A protein face built from both helices and strands poses a mixed chemical problem: charged groups, nonpolar side chains and backbone lie close together, and a partner must compensate for the water it displaces from each. The bacterial mRNA interferase HigB presented such a face to an 88-residue minibinder. All structures and binding effects described here were computed, and none was measured.

Target sequence: MNVVAKRILADFWTTHADAKGPVSAWYQEVSKAHWHSPQDIKRQYRSVDFLEHNRVVFDIKGNTYRIIGSVAYAQQAVFIKFVGTHAEYSKIDAKKVTL

Starting binder sequence: SIEEEREAIVADARAARRLAGKDVSASKLRALLLDPNGETELVDMLDNTFDSLEAKGTGTPSDFSFIIKVMEKIQVYADKAYGDPSNQ

The predicted pose of the binder on its target:
Amino acid sequence: MNVVAKRILADFWTTHADAKGPVSAWYQEVSKAHWHSPQDIKRQYRSVDFLEHNRVVFDIKGNTYRIIGSVAYAQQAVFIKFVGTHAEYSKIDAKKVTL
Amino acid sequence: SIEEEREAIVADARAARRLAGKDVSASKLRALLLDPNGETELVDMLDNTFDSLEAKGTGTPSDFSFIIKVMEKIQVYADKAYGDPSNQ
């Protein structure tokens, strides 16, 4: 998948140093993945949540961090909509949040 | 050259915006491309362009692929200009 934009993730781990390893690993895994349906994502990430408008919520480093990606299956792209702590995620509307 | 790549992205980003019935000044796009922190705003603008075109219902598969390619070019440009952020 083409993950857009990587710099939002790097900006996040600049202020959350323990996120760099797990978020970088997630980015590498998704970059190599070829998801054609939600089932492909679920096979790779057992604990993801699927929202409307092809939004997927990923748990990173257990429940410490969350990433919301919007998946364009036809274009093989993932648009980063949110990256944050579990506490920050609890304060946003996951269906509407943008960068 | 990196300057030529920047001008090509300016032209492509404007063309992408017009697919969704929007426009953006070349000077704003240049300012964002010359800002080390401008990539996020540029990508967000094109992500919103993708969503707007989808909502219009007039986008072709080529139109959506073009918008994605412009976002890819922005990331490649930013890595060349300001370094790969994963290598901090």
């Amino acid at each position: 998948m083409n993950v857009v934009a990587k710099r939002i993730l790097a900006d996040f781990w600049t202020t959350h140093a323990d996120a760099k390893g797990p978020v970088s690993a997630w980015y590498q895994e998704v970059s190599k993945a070829h998801w054609h349906s939600p089932q492909d994502i679920k096979r790779q990430y057992r604990s993801v949540d699927f929202l409307e408008h092809n939004r997927v919520v990923f748990d990173i480093k257990g429940n410490t961090y969350r990433i919301i990606g919007s998946v364009a299956y036809a274009q093989q792209a993932v648009f980063i909509k949110f990256v944050g702590t579990h506490a920050e995620y609890s304060k946003i509307d996951a269906k509407k949040v943008t960068l | 050259s990196i300057e030529e790549e920047r001008e090509a992205i300016v032209a492509d980003a404007r063309a992408a915006r017009r697919l969704a019935g929007k426009d953006v000044s070349a000077s704003k796009l240049r300012a964002l491309l010359l800002d080390p922190n401008g990539e996020t705003e540029l990508v967000d603008m094109l992500d919103n362009t993708f969503d707007s075109l989808e909502a219009k219902g007039t986008g072709t598969p080529s139109d959506f692929s073009f918008i994605i390619k412009v976002m890819e070019k922005i990331q490649v440009y930013a890595d060349k200009a300001y370094g790969d952020p994963s290598n901090q």

The binder's third and fourth helices lay across the target's strand residues Asn2, Val4, Phe79 and Lys81, while its C-terminal loop ran beside the target helix bearing Lys6 and Arg7. Each variant carried one mutation and was compared with the template, the best design up to that point.

In the binder's terminal loop, Ser86 to Phe replaced a residue that hydrogen-bonded to the target's Lys6. Predicted affinity increased, and the variant became the template. The ring lay against target Lys6, Leu9, Ala10, Trp13 and Tyr27, probably burying enough nonpolar surface to outweigh the lost bond.

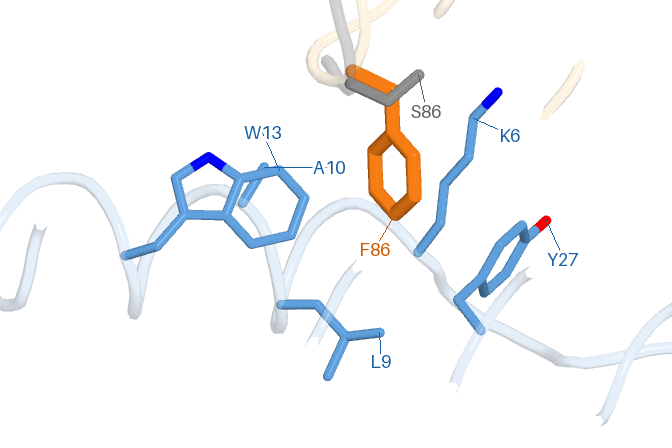
Ser86 to Phe, with the old side chain gray, the new one orange, and target Lys6, Leu9, Ala10, Trp13 and Tyr27 blue. In every panel, a dashed line is a polar contact in that particular model; the text counts only contacts that most of the models share.

Val43 to Leu lengthened a third-helix side chain that rested on target Val4 and Ala5. The calculation favored the mutation, and it was carried forward. Leucine kept the same partners, while the binder's Gln75 gained a hydrogen bond to the backbone of target Ala5, suggesting a closer local fit.

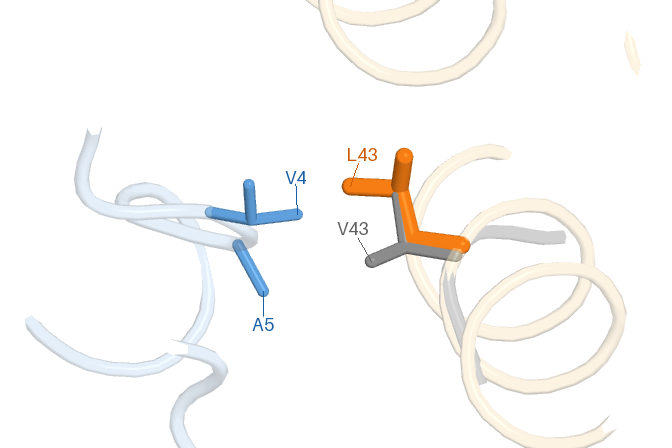
Val43 to Leu beside target Val4 and Ala5.

Phe86 to Gln put an amide where the ring met target Lys6, Leu9, Trp13 and Tyr27. Predicted affinity decreased sharply. Glutamine hydrogen-bonded to Lys6 but left the other residues untouched. As with serine, a polar contact seemed a poor substitute for covering this patch.

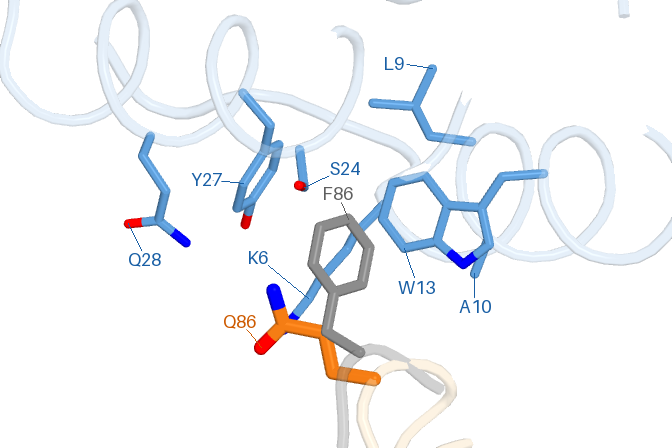
Phe86 to Gln among target Lys6, Leu9, Trp13 and Tyr27.

On the fourth helix, Asp79 to Trp replaced a carboxylate that formed salt bridges with target Lys6 and Arg7. This variant was disfavored by the calculation. Tryptophan found no lasting partner, and the binder's Gly83 lost its backbone hydrogen bond to Arg7. The charge pairing had probably helped secure the adjoining loop.

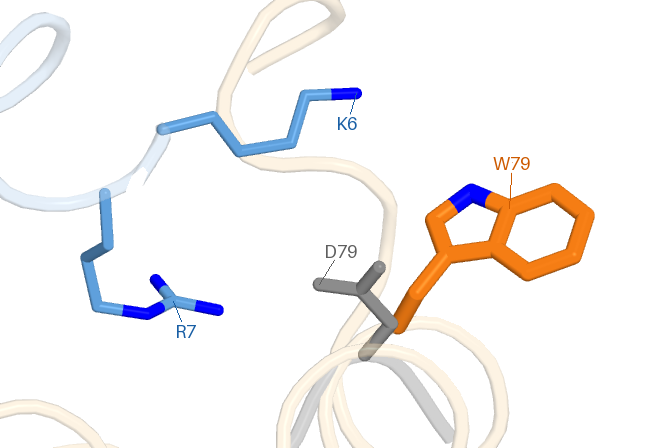
Asp79 to Trp near target Lys6 and Arg7.

Thr40 to Trp enlarged a third-helix residue that only grazed the target's Leu99. A decrease in predicted affinity followed. The indole reached target Ile8 and Asp11, but the binder's Asp44 no longer rested against Leu99, so the added bulk may have disturbed more than it contributed.

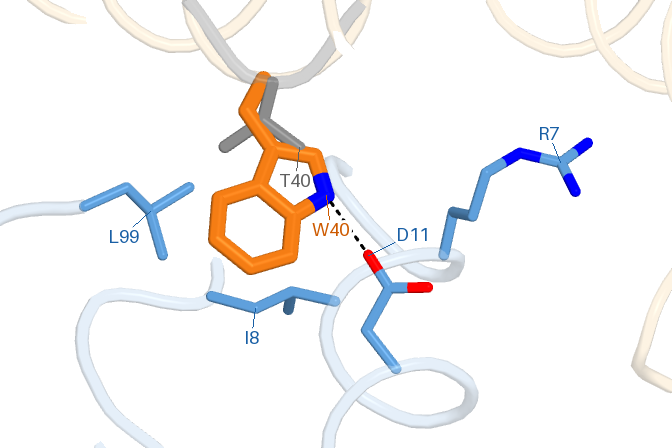
Thr40 to Trp with target Arg7, Ile8, Asp11 and Leu99.

Gln75 to Leu, in the binder's fourth helix, removed an amide that hydrogen-bonded to the target backbone at Ala5 and Lys6. The calculation disfavored it. Leucine touched Ala5, but its side chain could form no hydrogen bonds and presumably left those backbone groups unsatisfied.

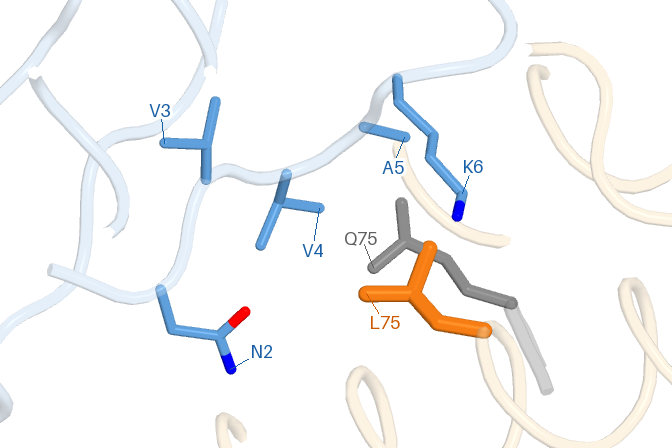
Binder Gln75 to Leu along target Asn2 through Lys6.

Glu72 to Lys reversed the charge of a fourth-helix residue that touched and hydrogen-bonded to target Asn2. Predicted affinity was essentially unchanged, and the template kept glutamate. Lysine retained the contact without the bond, which suggested that the bond contributed little.

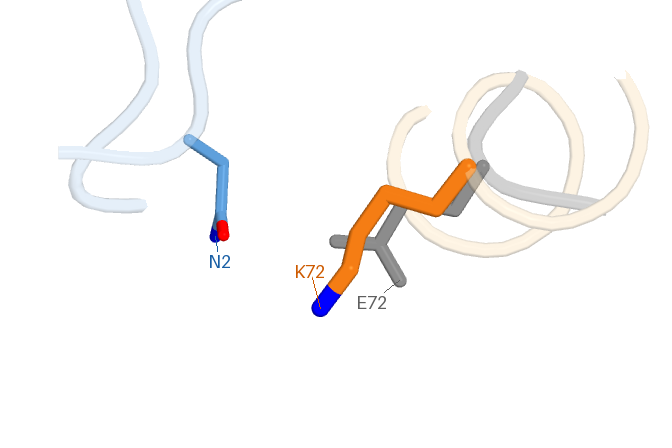
Glu72 to Lys beside target Asn2.

In the third helix, Asp47 to Ile replaced a residue that lay on target Phe79 and formed a salt bridge with target Lys81. Predicted affinity increased greatly, making this the new template. Isoleucine gave up the bridge and covered target Val4 as well as Phe79, while the binder's Thr40 settled against target Ile8 and Leu99. Holding a carboxylate against nonpolar surface had probably cost more in lost hydration than the ion pair returned.

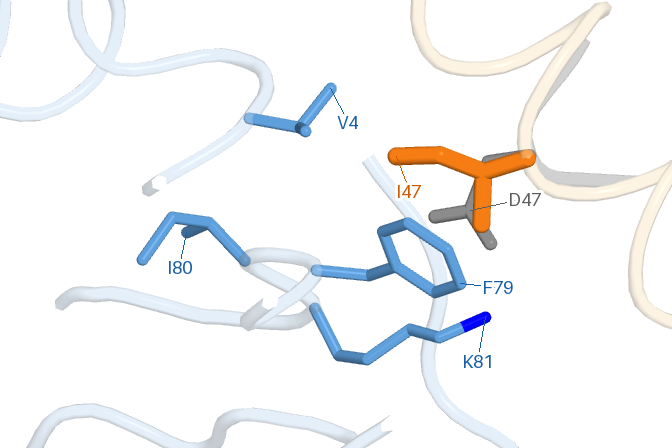
Asp47 to Ile with target Val4, Phe79, Ile80 and Lys81.

Asp84 to Gln neutralized a binder loop residue that was paired with target Lys6. The mutation was disfavored by the calculation. Glutamine made no persistent target contact, and the neighboring Pro85 shifted from target Ala10 toward Lys6. The salt bridge had likely helped to position the loop.

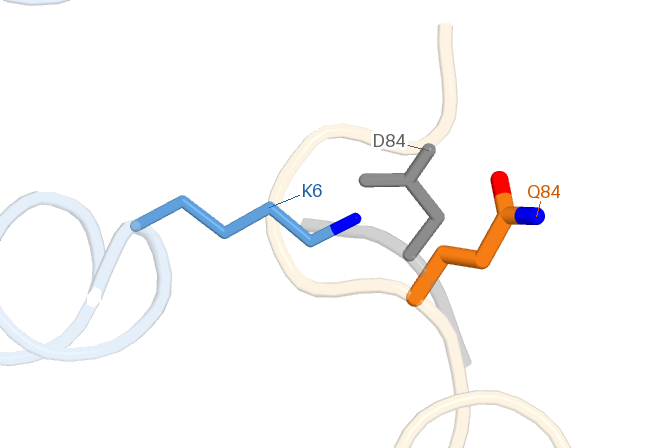
Asp84 to Gln near target Lys6.

Ala78 to Tyr placed a ring at a fourth-helix position that scarcely reached target Arg7. The calculation showed no clear preference, so alanine stayed. Tyrosine also did no more than brush Arg7, its extra surface apparently going unused.

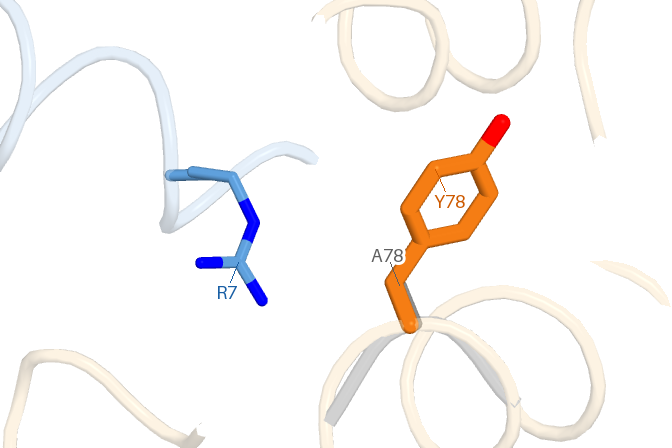
Ala78 to Tyr near target Arg7.

Glu72 to Lys was then tested on the template containing Ile47, where the glutamate still hydrogen-bonded to target Asn2. Once again, predicted affinity hardly moved, and the mutation was set aside. Lysine simply leaned on Asn2, consistent with a position insensitive to the sign of its charge.

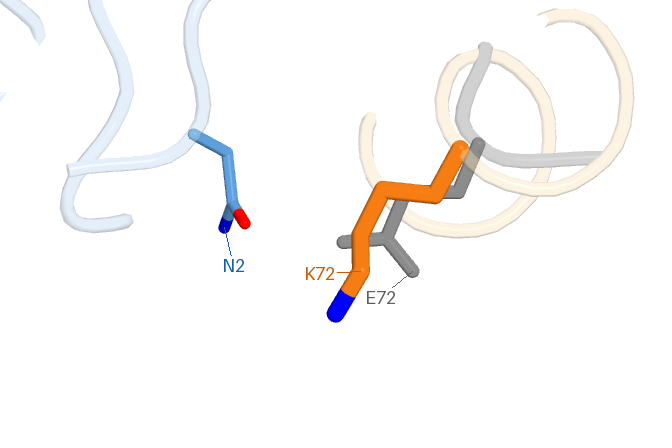
Glu72 to Lys with target Asn2.

Ile68 to Met exchanged a branched fourth-helix side chain, in contact with the target's Gln75 and Phe79, for a flexible one. The two were about equal in the calculation, and isoleucine was retained. Methionine additionally reached target Ala77, but the binder's Phe64 lost touch with target Gln75, and these changes may have cancelled.

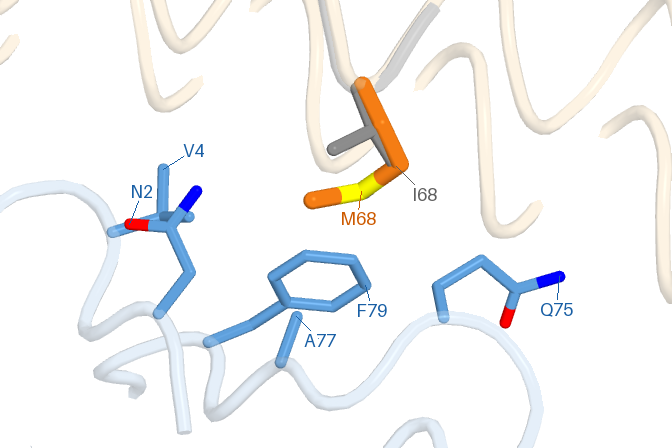
Ile68 to Met facing target Gln75, Ala77 and Phe79.

Glu39 to Asp shortened a third-helix acid that lay against target Arg7 in a salt bridge. Predicted affinity stayed level, leaving the template as it was. Aspartate preserved the bridge, and the backbone of binder Ala78 gained a hydrogen bond to Arg7. Either chain length appeared able to deliver the charge.

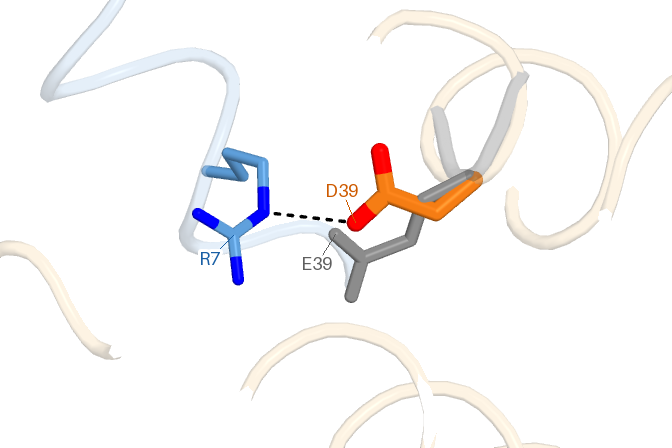
Glu39 to Asp beside target Arg7.

Phe50 to Val removed a third-helix ring that spanned the target's Ala72, Gln75 and Phe79. The calculation strongly disfavored this variant. Valine made only glancing contact with Phe79 and was probably too short to cover the surface beneath the ring.

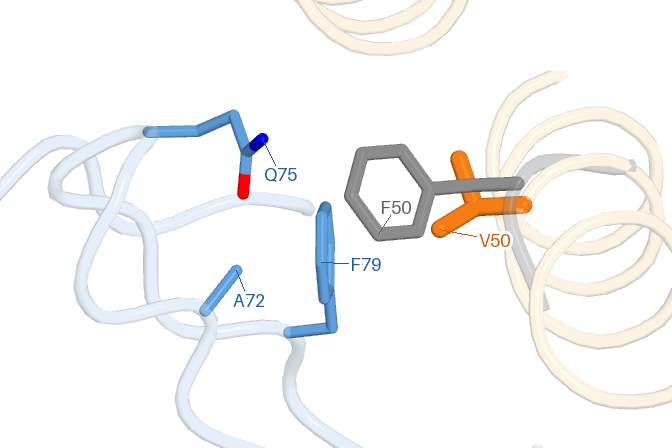
Phe50 to Val facing target Ala72, Gln75 and Phe79.

Ile47 to Ser introduced a small polar residue where the binder covered target Val4 and Phe79. There was a large decrease in predicted affinity. Serine touched Phe79 and hydrogen-bonded to target Lys81 but lost Val4, and the binder's Gln75 lost its bonds to the target backbone. Together with the aspartate result, this implied that nonpolar coverage mattered more here than engaging the lysine.

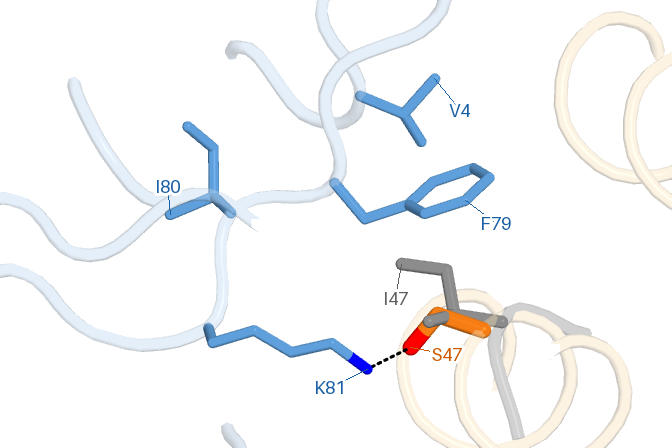
Ile47 to Ser with target Val4, Phe79, Ile80 and Lys81.

The binder mutation Gln75 to Leu was repeated on the Ile47 template, in which the amide bonded to the target backbone at Val3 as well as Ala5 and Lys6. This time predicted affinity decreased steeply. Leucine merely skimmed target Asn2, Val3 and Ala5, and the binder's Asp79 lost its salt bridge to target Arg7. The heavier penalty plausibly reflected the fuller hydrogen-bond network that was removed.

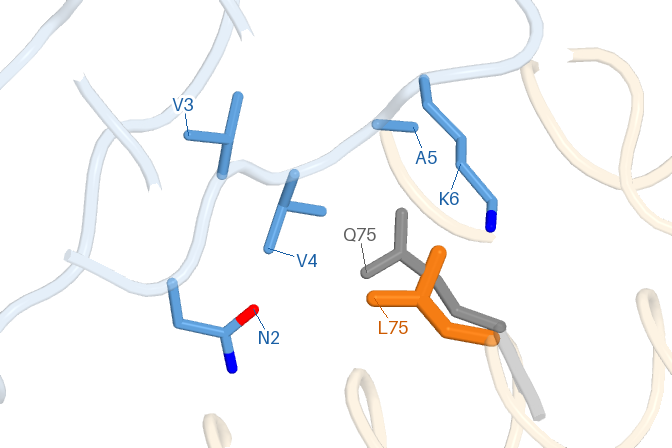
Binder Gln75 to Leu beside target Asn2, Val3, Val4, Ala5 and Lys6.

Leu43 to Glu brought a charge to the binder's contact with target Val4 and Ala5. It was heavily disfavored by the calculation. Glutamate touched the same residues, but the binder's Gln75 lost its bonds to the backbone of target Ala5 and Lys6. Partial burial of the carboxylate was the likely cost, compounded by the disturbance nearby.

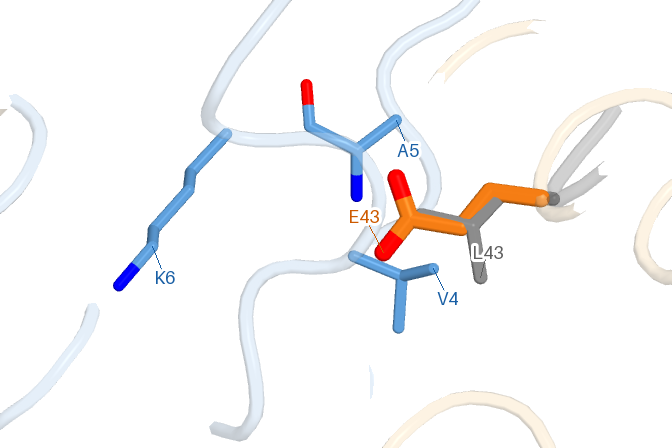
Leu43 to Glu beside target Val4, Ala5 and Lys6.

Ile68 to Trp set a large ring where the binder met the target's Gln75 and Phe79. Predicted affinity decreased. Tryptophan touched target Asn2, Val4, Gln75 and Ala77 but left Phe79, while the binder's Phe64 and Glu72 lost their respective contact with target Gln75 and hydrogen bond to Asn2. Unlike methionine, it seemed too bulky to be accommodated without a net loss.

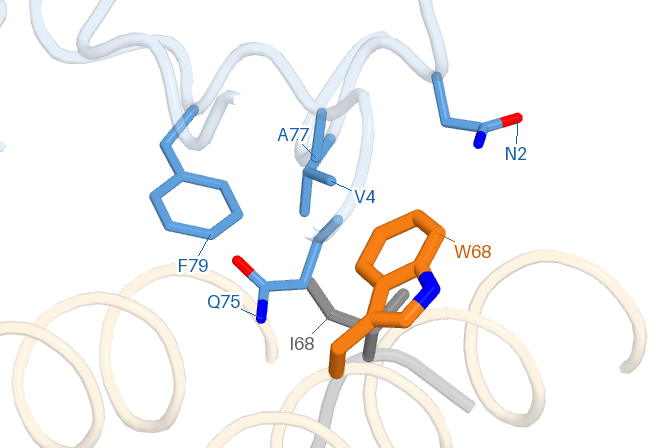
Ile68 to Trp among target Asn2, Val4, Gln75, Ala77 and Phe79.

The best design overall combined Ser86 to Phe, Val43 to Leu and Asp47 to Ile. The calculation strongly favored it over the starting binder, and its interface was predicted with confidence.

Final binder sequence: SIEEEREAIVADARAARRLAGKDVSASKLRALLLDPNGETELLDMLINTFDSLEAKGTGTPSDFSFIIKVMEKIQVYADKAYGDPFNQ

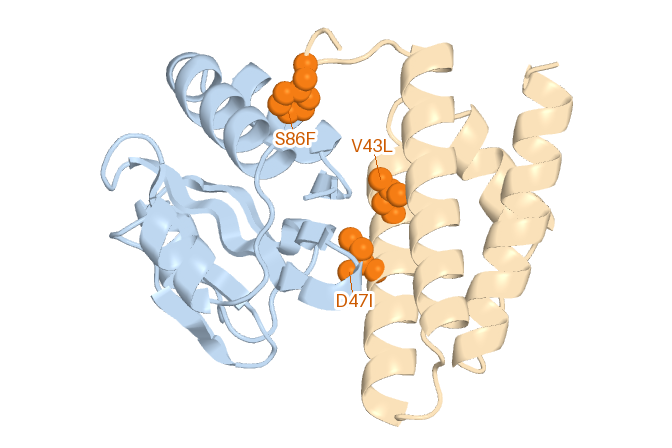
The final complex, with the target pale blue, the binder pale orange, and the side chains that differ from the start as orange spheres.

The predictions favored a binder that covered two largely nonpolar regions of HigB. The surface around target Val4 and Phe79 was best served by sizeable aliphatic side chains at binder positions 43 and 47, an aromatic ring at 50 and a medium-sized hydrophobic residue at 68. The helical patch around target Leu9, Trp13 and Tyr27 suited phenylalanine at binder position 86. Between these regions, the calculation preferred polar partners: binder Gln75 to hydrogen-bond with the target backbone, and acids at binder positions 79 and 84 to meet the charges of target Lys6 and Arg7.

Binder position 39 accepted either acid, and 72 and 78 tolerated the substitutions tried. The predictions argued against polar or charged residues at 43, 47 and 86, a small side chain at 50, tryptophan at 40 or 68, and loss of the amide at 75 or of the negative charge at 79 or 84.